User: The target is a GrlR family regulatory protein from Serratia.

Target sequence: MQNGLYAVVFSGVSDFGGGVVSVTDNSVNGGDAICFYQGRIEQSLGQMKLRLAVKKYNPNGATIFGNINEFTLDLTGDDKGNGNYEFKGAITGHPQAVIVINAKRVSHLI

Starting nanobody, numbered sequentially along the chain: QVQLVESGGGLVQAGGSLRLSCAASGLTLSLYINGWFRQAPGKEREFVAAIIGDDLTVYADSVKGRFTISRDNSKNTQYLQMNSLKPEDTAVYYCAAIPFLYSGSDKDRAYWGQGTQVTVSS

Predicted starting complex, target first:
């Protein structure tokens, strides 16, 4: 995944949200007003894989999966070109808790 | 007082097109994540599309490539262009706005329209 700052929009079956992440050498770090996210992108058979840890730091909000404090996402990424990426997957061990994430590169890193 | 008002629903033949509008008052849509949901009879409400900024979008797989979300900031209005409509697209469509940088919508932090009916005949 190209190094940079990304705006992200994401959706589950019944909800949506947004946030900001940085990507540095396949290391992903970011957050929103409720949660922060940490993970590492790995290439497998020409496919981007991302295991993303998500933790709620703001007890006054809910996630797109409801009132859960911590979870891991298993995601597969697709390079859409022009700094745009799509990740799809689910909460680890809960294949019906699906998410789609679209990321747009908005700046370089400094 | 915040108000979101959907319009543009109706009856359309399969394969046809509709454009839904969601006019906002009491908030500036460009400062929110804008989205659309739908609810068919006997089903739970499901996500359709969302937009952040001018062009960062996400779509449900069932509508991807057929539906387009957009916003006109000068009219404080968001749109859902629906093409190649199918009978399974029949539902009440709701627009929504949630604050930026949130990981989900909460009833107390999200604003919802009252809905507009879309009916697709076979």

Advisor: All structures and binding effects discussed here are inferred by computation, not measured.

User: How does the Val58Thr, Ser103Thr mutant bind compared with the starting nanobody?

Advisor: It is predicted to bind about as well, so neither mutation is kept. In CDR2, Val58 rests on target Val9, Ser11 and Val100; threonine keeps Val9 and hydrogen-bonds to Ser11. In CDR3, Thr103 loses serine's hydrogen bond to target Asp32 and contact with Ile34. Gain and loss may cancel.

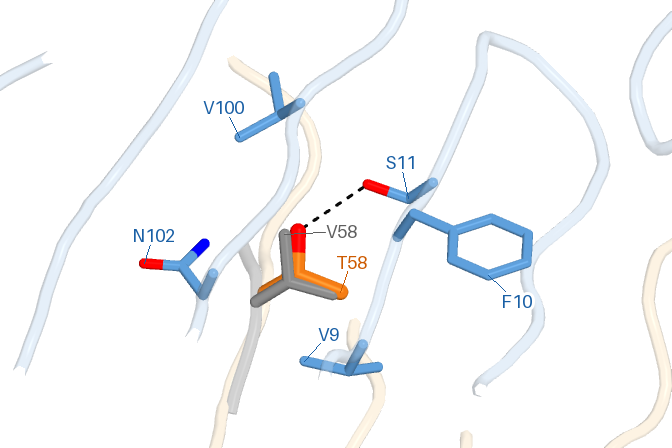
Val58Thr near target Val9, Ser11 and Val100, with the old side chain gray, the new one orange and target residues blue. Only one of the repeated predictions is pictured each time, with dashes for its possible hydrogen bonds; the discussion ignores those that don't recur across predictions.

User: What does Ser103Thr alone do to complex formation?

Advisor: Complex formation is predicted to be disfavoured. Threonine gives up target Asp32 and Ile34 and only grazes Asn60, while binder Tyr102 loses its backbone hydrogen bond to target Gly18. The added methyl group may unsettle the loop.

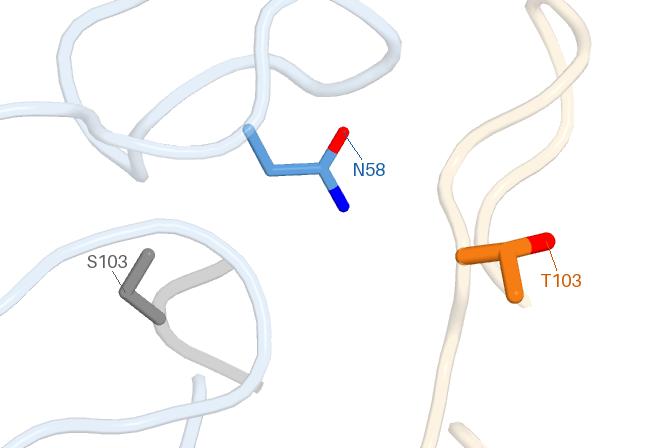
Ser103Thr with target Asn58, the old binder overlaid on the new pose.

User: Is Ile98Trp with Ser103Gly harmful or helpful?

Advisor: Harmful, by prediction. In CDR3, Trp98 meets target Phe16 as isoleucine does, but Gly103, lacking a hydroxyl, loses the Asp32 bond and merely brushes target Ala62 and Ile64. Contacts with target Gly17, Asp15 and Val100 also disappear. Either mutation could be responsible.

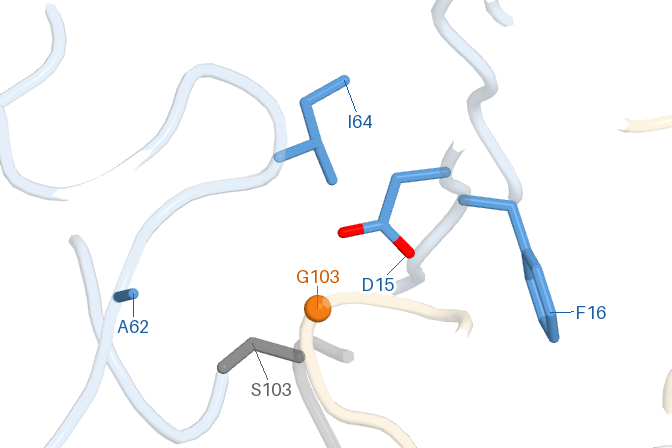
Ser103Gly near target Asp15, Phe16, Ala62 and Ile64, the old binder overlaid on the new pose.

User: How does the Leu101Arg, Ser103Met mutant bind?

Advisor: It is predicted to bind far more weakly than the running best, still the starting nanobody. CDR3's Leu101 normally lies against target Gly19 and makes a backbone hydrogen bond with Ala33. No reliable complex emerges, so crowding by these longer side chains is only a guess.

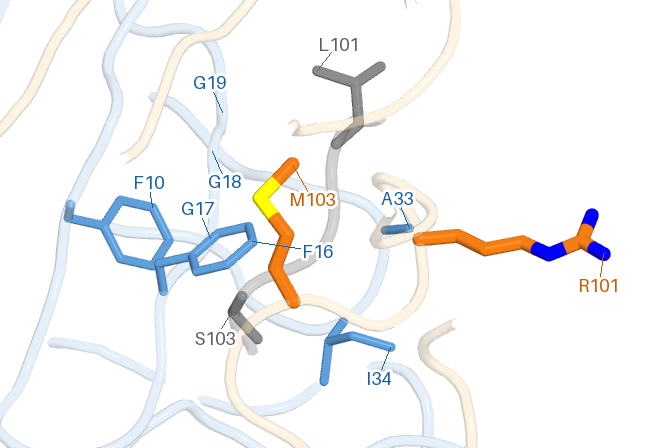
Leu101Arg and Ser103Met overlaid on the earlier pose, near target Phe16, Gly19, Ala33 and Ile34.

User: How does Tyr102Arg affect complex formation?

Advisor: The prediction is unfavourable. CDR3's Tyr102 covers target Ala33 and Ile34 and bonds to Gly18 through its backbone. Arginine retains only Ile34, and binder Leu101 loses its hold on target Gly19 and Ala33. A flat ring probably suits this nonpolar patch better than a flexible, charged chain.

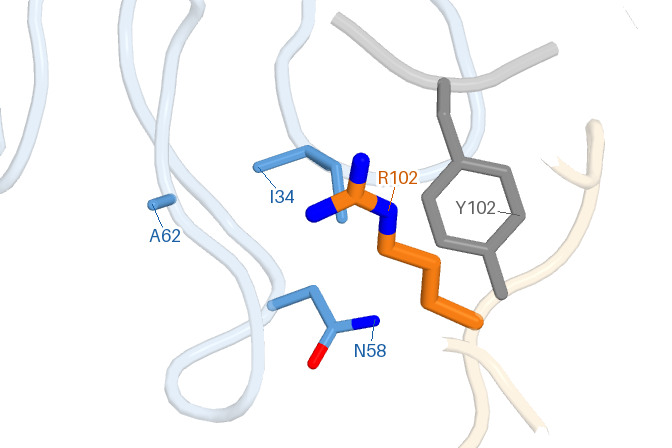
Tyr102Arg near target Ile34, Asn58 and Ala62, the old binder overlaid on the new pose.

User: Does Ala50Tyr help or harm?

Advisor: It is predicted to be very harmful. Ala50 in CDR2 sits against target Phe16, which binder Ile33, Phe37, Phe47 and Ile98 also surround. The mutant has no dependable pose; tyrosine plausibly takes the space that Phe16 needs.

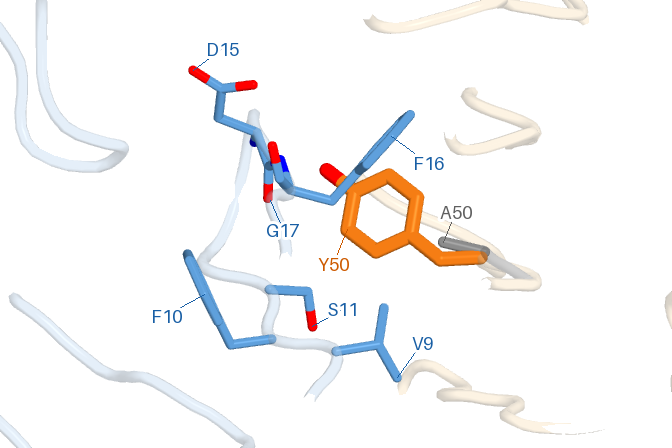
Ala50Tyr overlaid on the earlier pose, near target Val9, Ser11 and Phe16.

User: How does Gly35Arg with Leu101Ile compare with the running best?

Advisor: Predicted binding is much weaker, with no trustworthy placement on the target. Gly35 in CDR1 just reaches target Phe16, so arginine might force bulk and charge into that nonpolar cluster. Isoleucine could also disturb position 101's backbone bond to target Ala33; the effects cannot be separated.

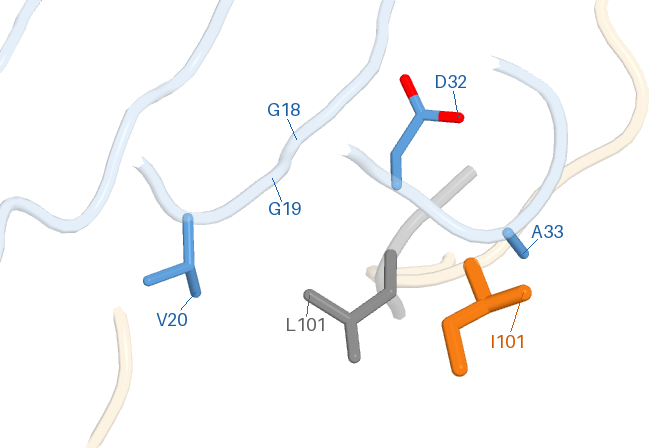
Leu101Ile near target Gly19, Val20, Asp32 and Ala33.

User: What happens to complex formation with Ser105Asn?

Advisor: It is expected to be disfavoured. Ser105 in CDR3 hydrogen-bonds to target Asp15 through both backbone and side chain. Asparagine makes no lasting contact, the pose shifts, and the loop's backbone bonds to target Ala33 and Gly18 vanish. Serine's short hydroxyl seems well placed for this carboxylate.

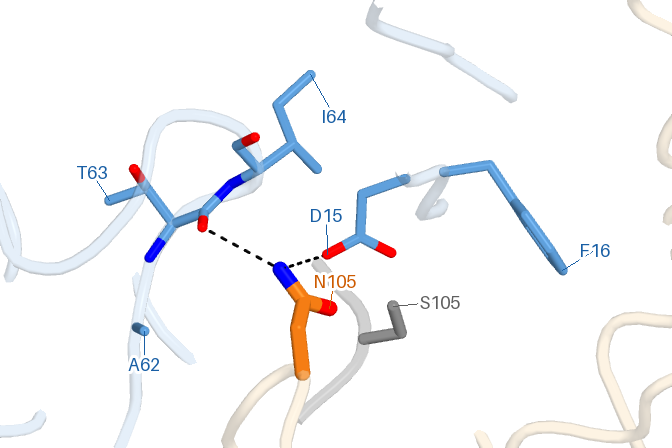
Ser105Asn near target Asp15, Phe16 and Thr63.

User: Is Val58Phe harmful or helpful?

Advisor: Neither; it is predicted to be roughly neutral and is not kept. The ring holds target Val9 but trades Ser11 and Val100 for Ala7, Val8, Asn102 and Lys104. The nanobody shifts, and framework Phe47 gains target Val9 while losing its backbone bond to Val13. The bulk apparently rearranges the interface without improving it.

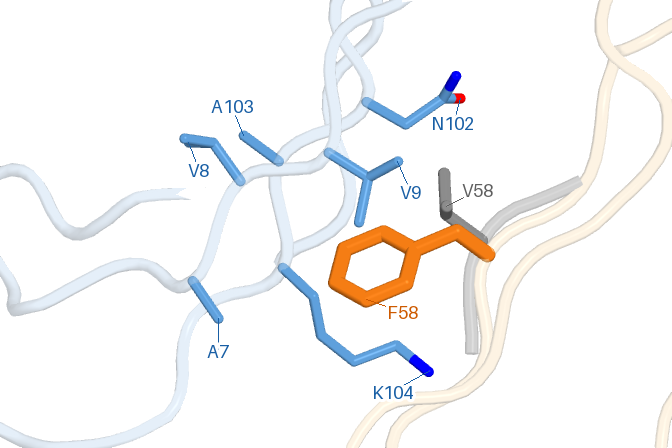
Val58Phe near target Ala7, Val9, Asn102 and Lys104, the old binder overlaid on the new pose.

User: How does the Ile33Leu mutant bind?

Advisor: It is predicted to bind more tightly and becomes the running best. In CDR1, leucine keeps isoleucine's contacts with target Phe16 and Gly17 and also reaches Val9. Binder Phe100 settles onto target Gly18 and Gly19, though binder Ile52 eases off Val9 and Tyr102 loses its Gly18 bond. Branching farther from the backbone probably fits this nonpolar strand surface better.

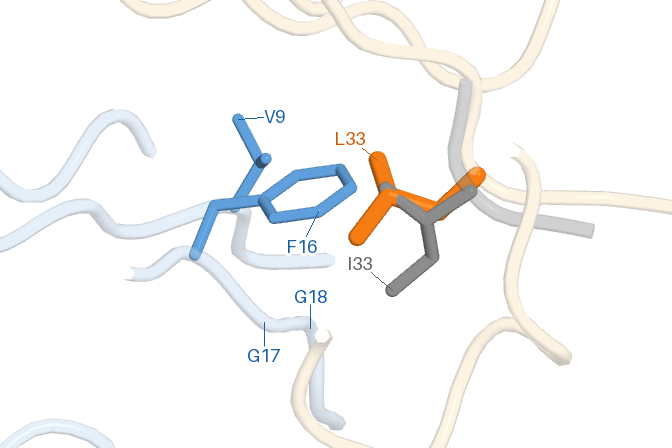
Ile33Leu near target Val9, Phe16, Gly17 and Gly18.

User: What do Ile52Leu and Gly53Phe together do to complex formation?

Advisor: It is predicted to be strongly favoured, and both CDR2 mutations join Ile33Leu in the running best. Leu52 presses on target Val9, which isoleucine now only skims. Gly53 has no stable contact, whereas Phe53 lies against target Lys104, as binder Asp55 now does too. Covering valine and lysine's hydrocarbon stem may explain the gain, but neither mutation can be credited alone.

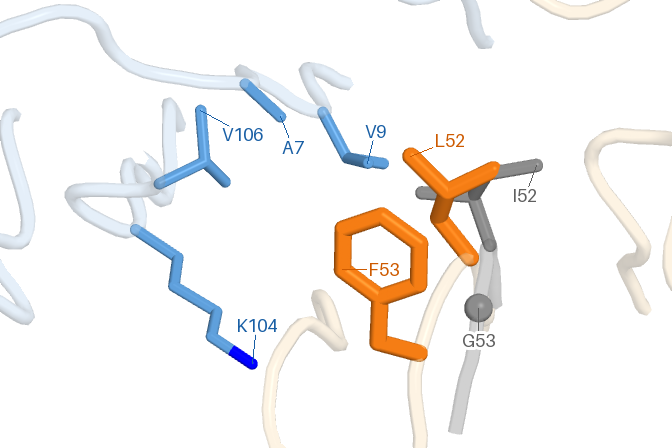
Ile52Leu and Gly53Phe near target Ala7, Val9, Lys104 and Val106.

User: In this background, does Ser103Thr help or harm?

Advisor: The prediction is that it harms greatly. Here serine lightly touches target Asp15, Phe16, Gly17, Ala62 and Ile64, while threonine leans on Ile64 alone. Binder Phe53 and Leu56 even gain contacts, so the contacts do not explain so large a drop.

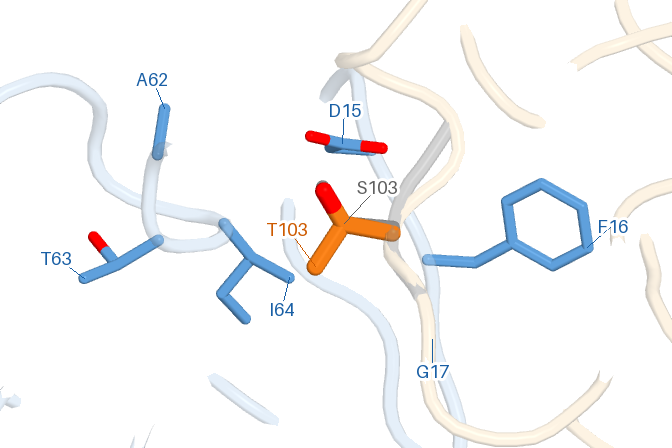
Ser103Thr near target Asp15, Phe16, Ala62 and Ile64.

User: How does the Asp108Glu mutant bind?

Advisor: It is predicted to bind much as the running best does, so Asp108 stays. Neither acid at this CDR3 position engages the target steadily, and the charge is unchanged.

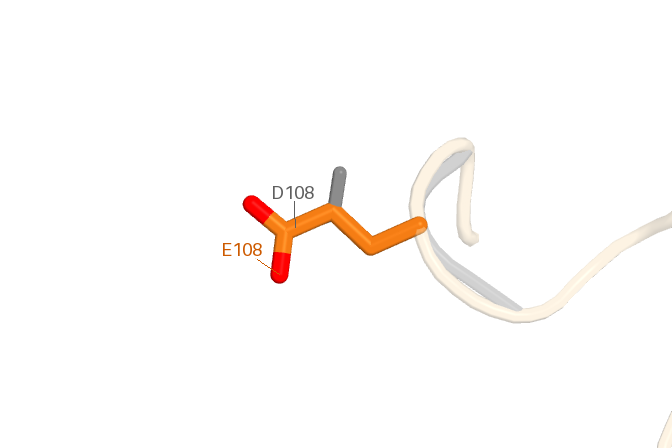
Asp108Glu, with no target residue close enough to be drawn.

User: How does Val58Ile affect complex formation?

Advisor: It is predicted to leave it essentially unaffected, so valine stays. Isoleucine retains target Val9 and Val100 and exchanges Ser11 for Phe10 and Asn102. As with the earlier substitutions here, different contacts bring no clear advantage.

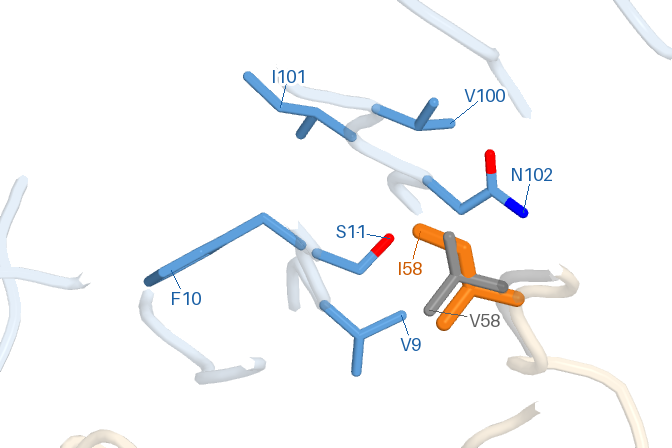
Val58Ile near target Val9, Phe10, Val100 and Asn102.

User: Is Leu101Gly harmful or helpful?

Advisor: Helpful, as modelled, and it enters the running best. Glycine gives up leucine's contacts with target Gly19 and Asp32 but preserves the backbone bond to Ala33. Binder Ser103 now hydrogen-bonds to the backbone of target Ala62 and nestles against Ile64. Less bulk and more flexibility may let CDR3 seat better, consistent with the poor predictions for mutants carrying arginine or isoleucine here.

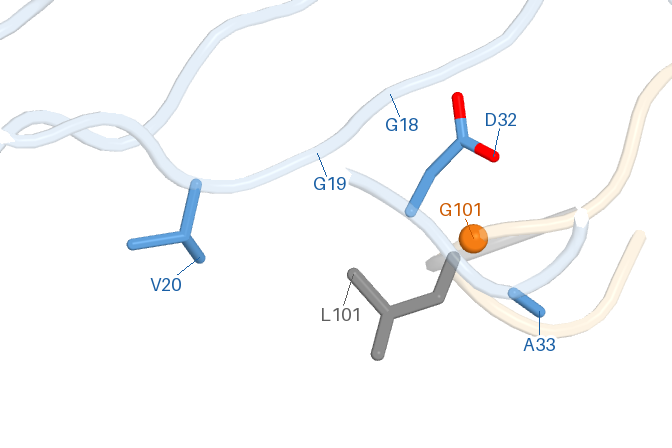
Leu101Gly near target Gly19, Asp32 and Ala33.

User: How does the Leu52Met, Ser105Lys mutant bind?

Advisor: It is predicted to bind more weakly, so neither mutation is kept. Met52 holds target Val9 and adds Gly18, but binder Leu33 loses Val9. Lys105 keeps the backbone bond to target Asp15, yet its side chain hydrogen-bonds to Ser14 instead and forms no salt bridge. Binder Gly104 also loses its backbone bond to target Phe16. Either mutation may contribute.

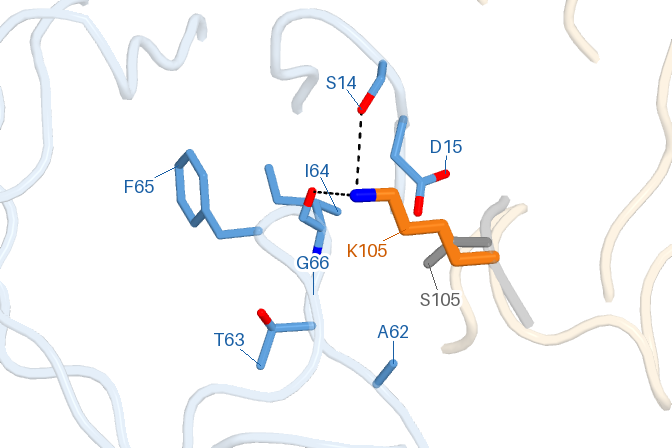
Ser105Lys near target Ser14, Asp15 and Thr63.

User: Which design is best overall?

Advisor: The one carrying Ile33Leu, Ile52Leu, Gly53Phe and Leu101Gly. It is predicted to bind far better than the starting nanobody, with a confidently modelled interface.

Its sequence: QVQLVESGGGLVQAGGSLRLSCAASGLTLSLYLNGWFRQAPGKEREFVAAILFDDLTVYADSVKGRFTISRDNSKNTQYLQMNSLKPEDTAVYYCAAIPFGYSGSDKDRAYWGQGTQVTVSS

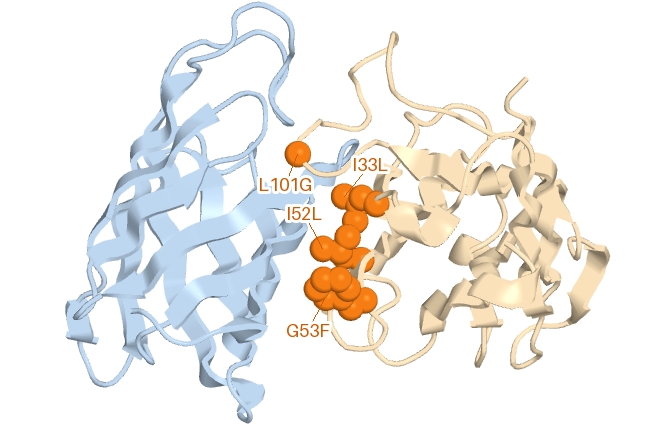
The final complex, with the target pale blue, the binder pale orange and side chains that differ from the start as orange spheres.

User: What does this target want from a binder?

Advisor: The predictions favour nonpolar cover over its strands. Target Phe16 is enclosed by binder Leu33, Phe37, Phe47, Ala50 and Ile98, and target Val9 by Leu33, Leu52, Leu56 and Val58. Phe53 arrives with Leu52 but has no firm contact in the final model, so its role is uncertain. Position 58 tolerates several shapes. Salt bridges, untested by mutation, join binder Asp55, Asp61 and Lys64 to target Lys104, Lys88 and Glu86, respectively.

In CDR3, the predictions favour rings alternating with small residues: Phe100 over target Gly18 and Gly19, and Tyr102 over Ala33 and Ile34. Binder Gly101, Ser103, Gly104 and Ser105 supply hydrogen bonds to target Ala33, Ala62, Phe16 and Asp15, respectively.

They argue against bulk at binder position 50, arginine at 102, and enlarging Ser103 or Ser105. Large side chains at 35 and 101 also look risky, though that evidence comes partly or wholly from paired mutations.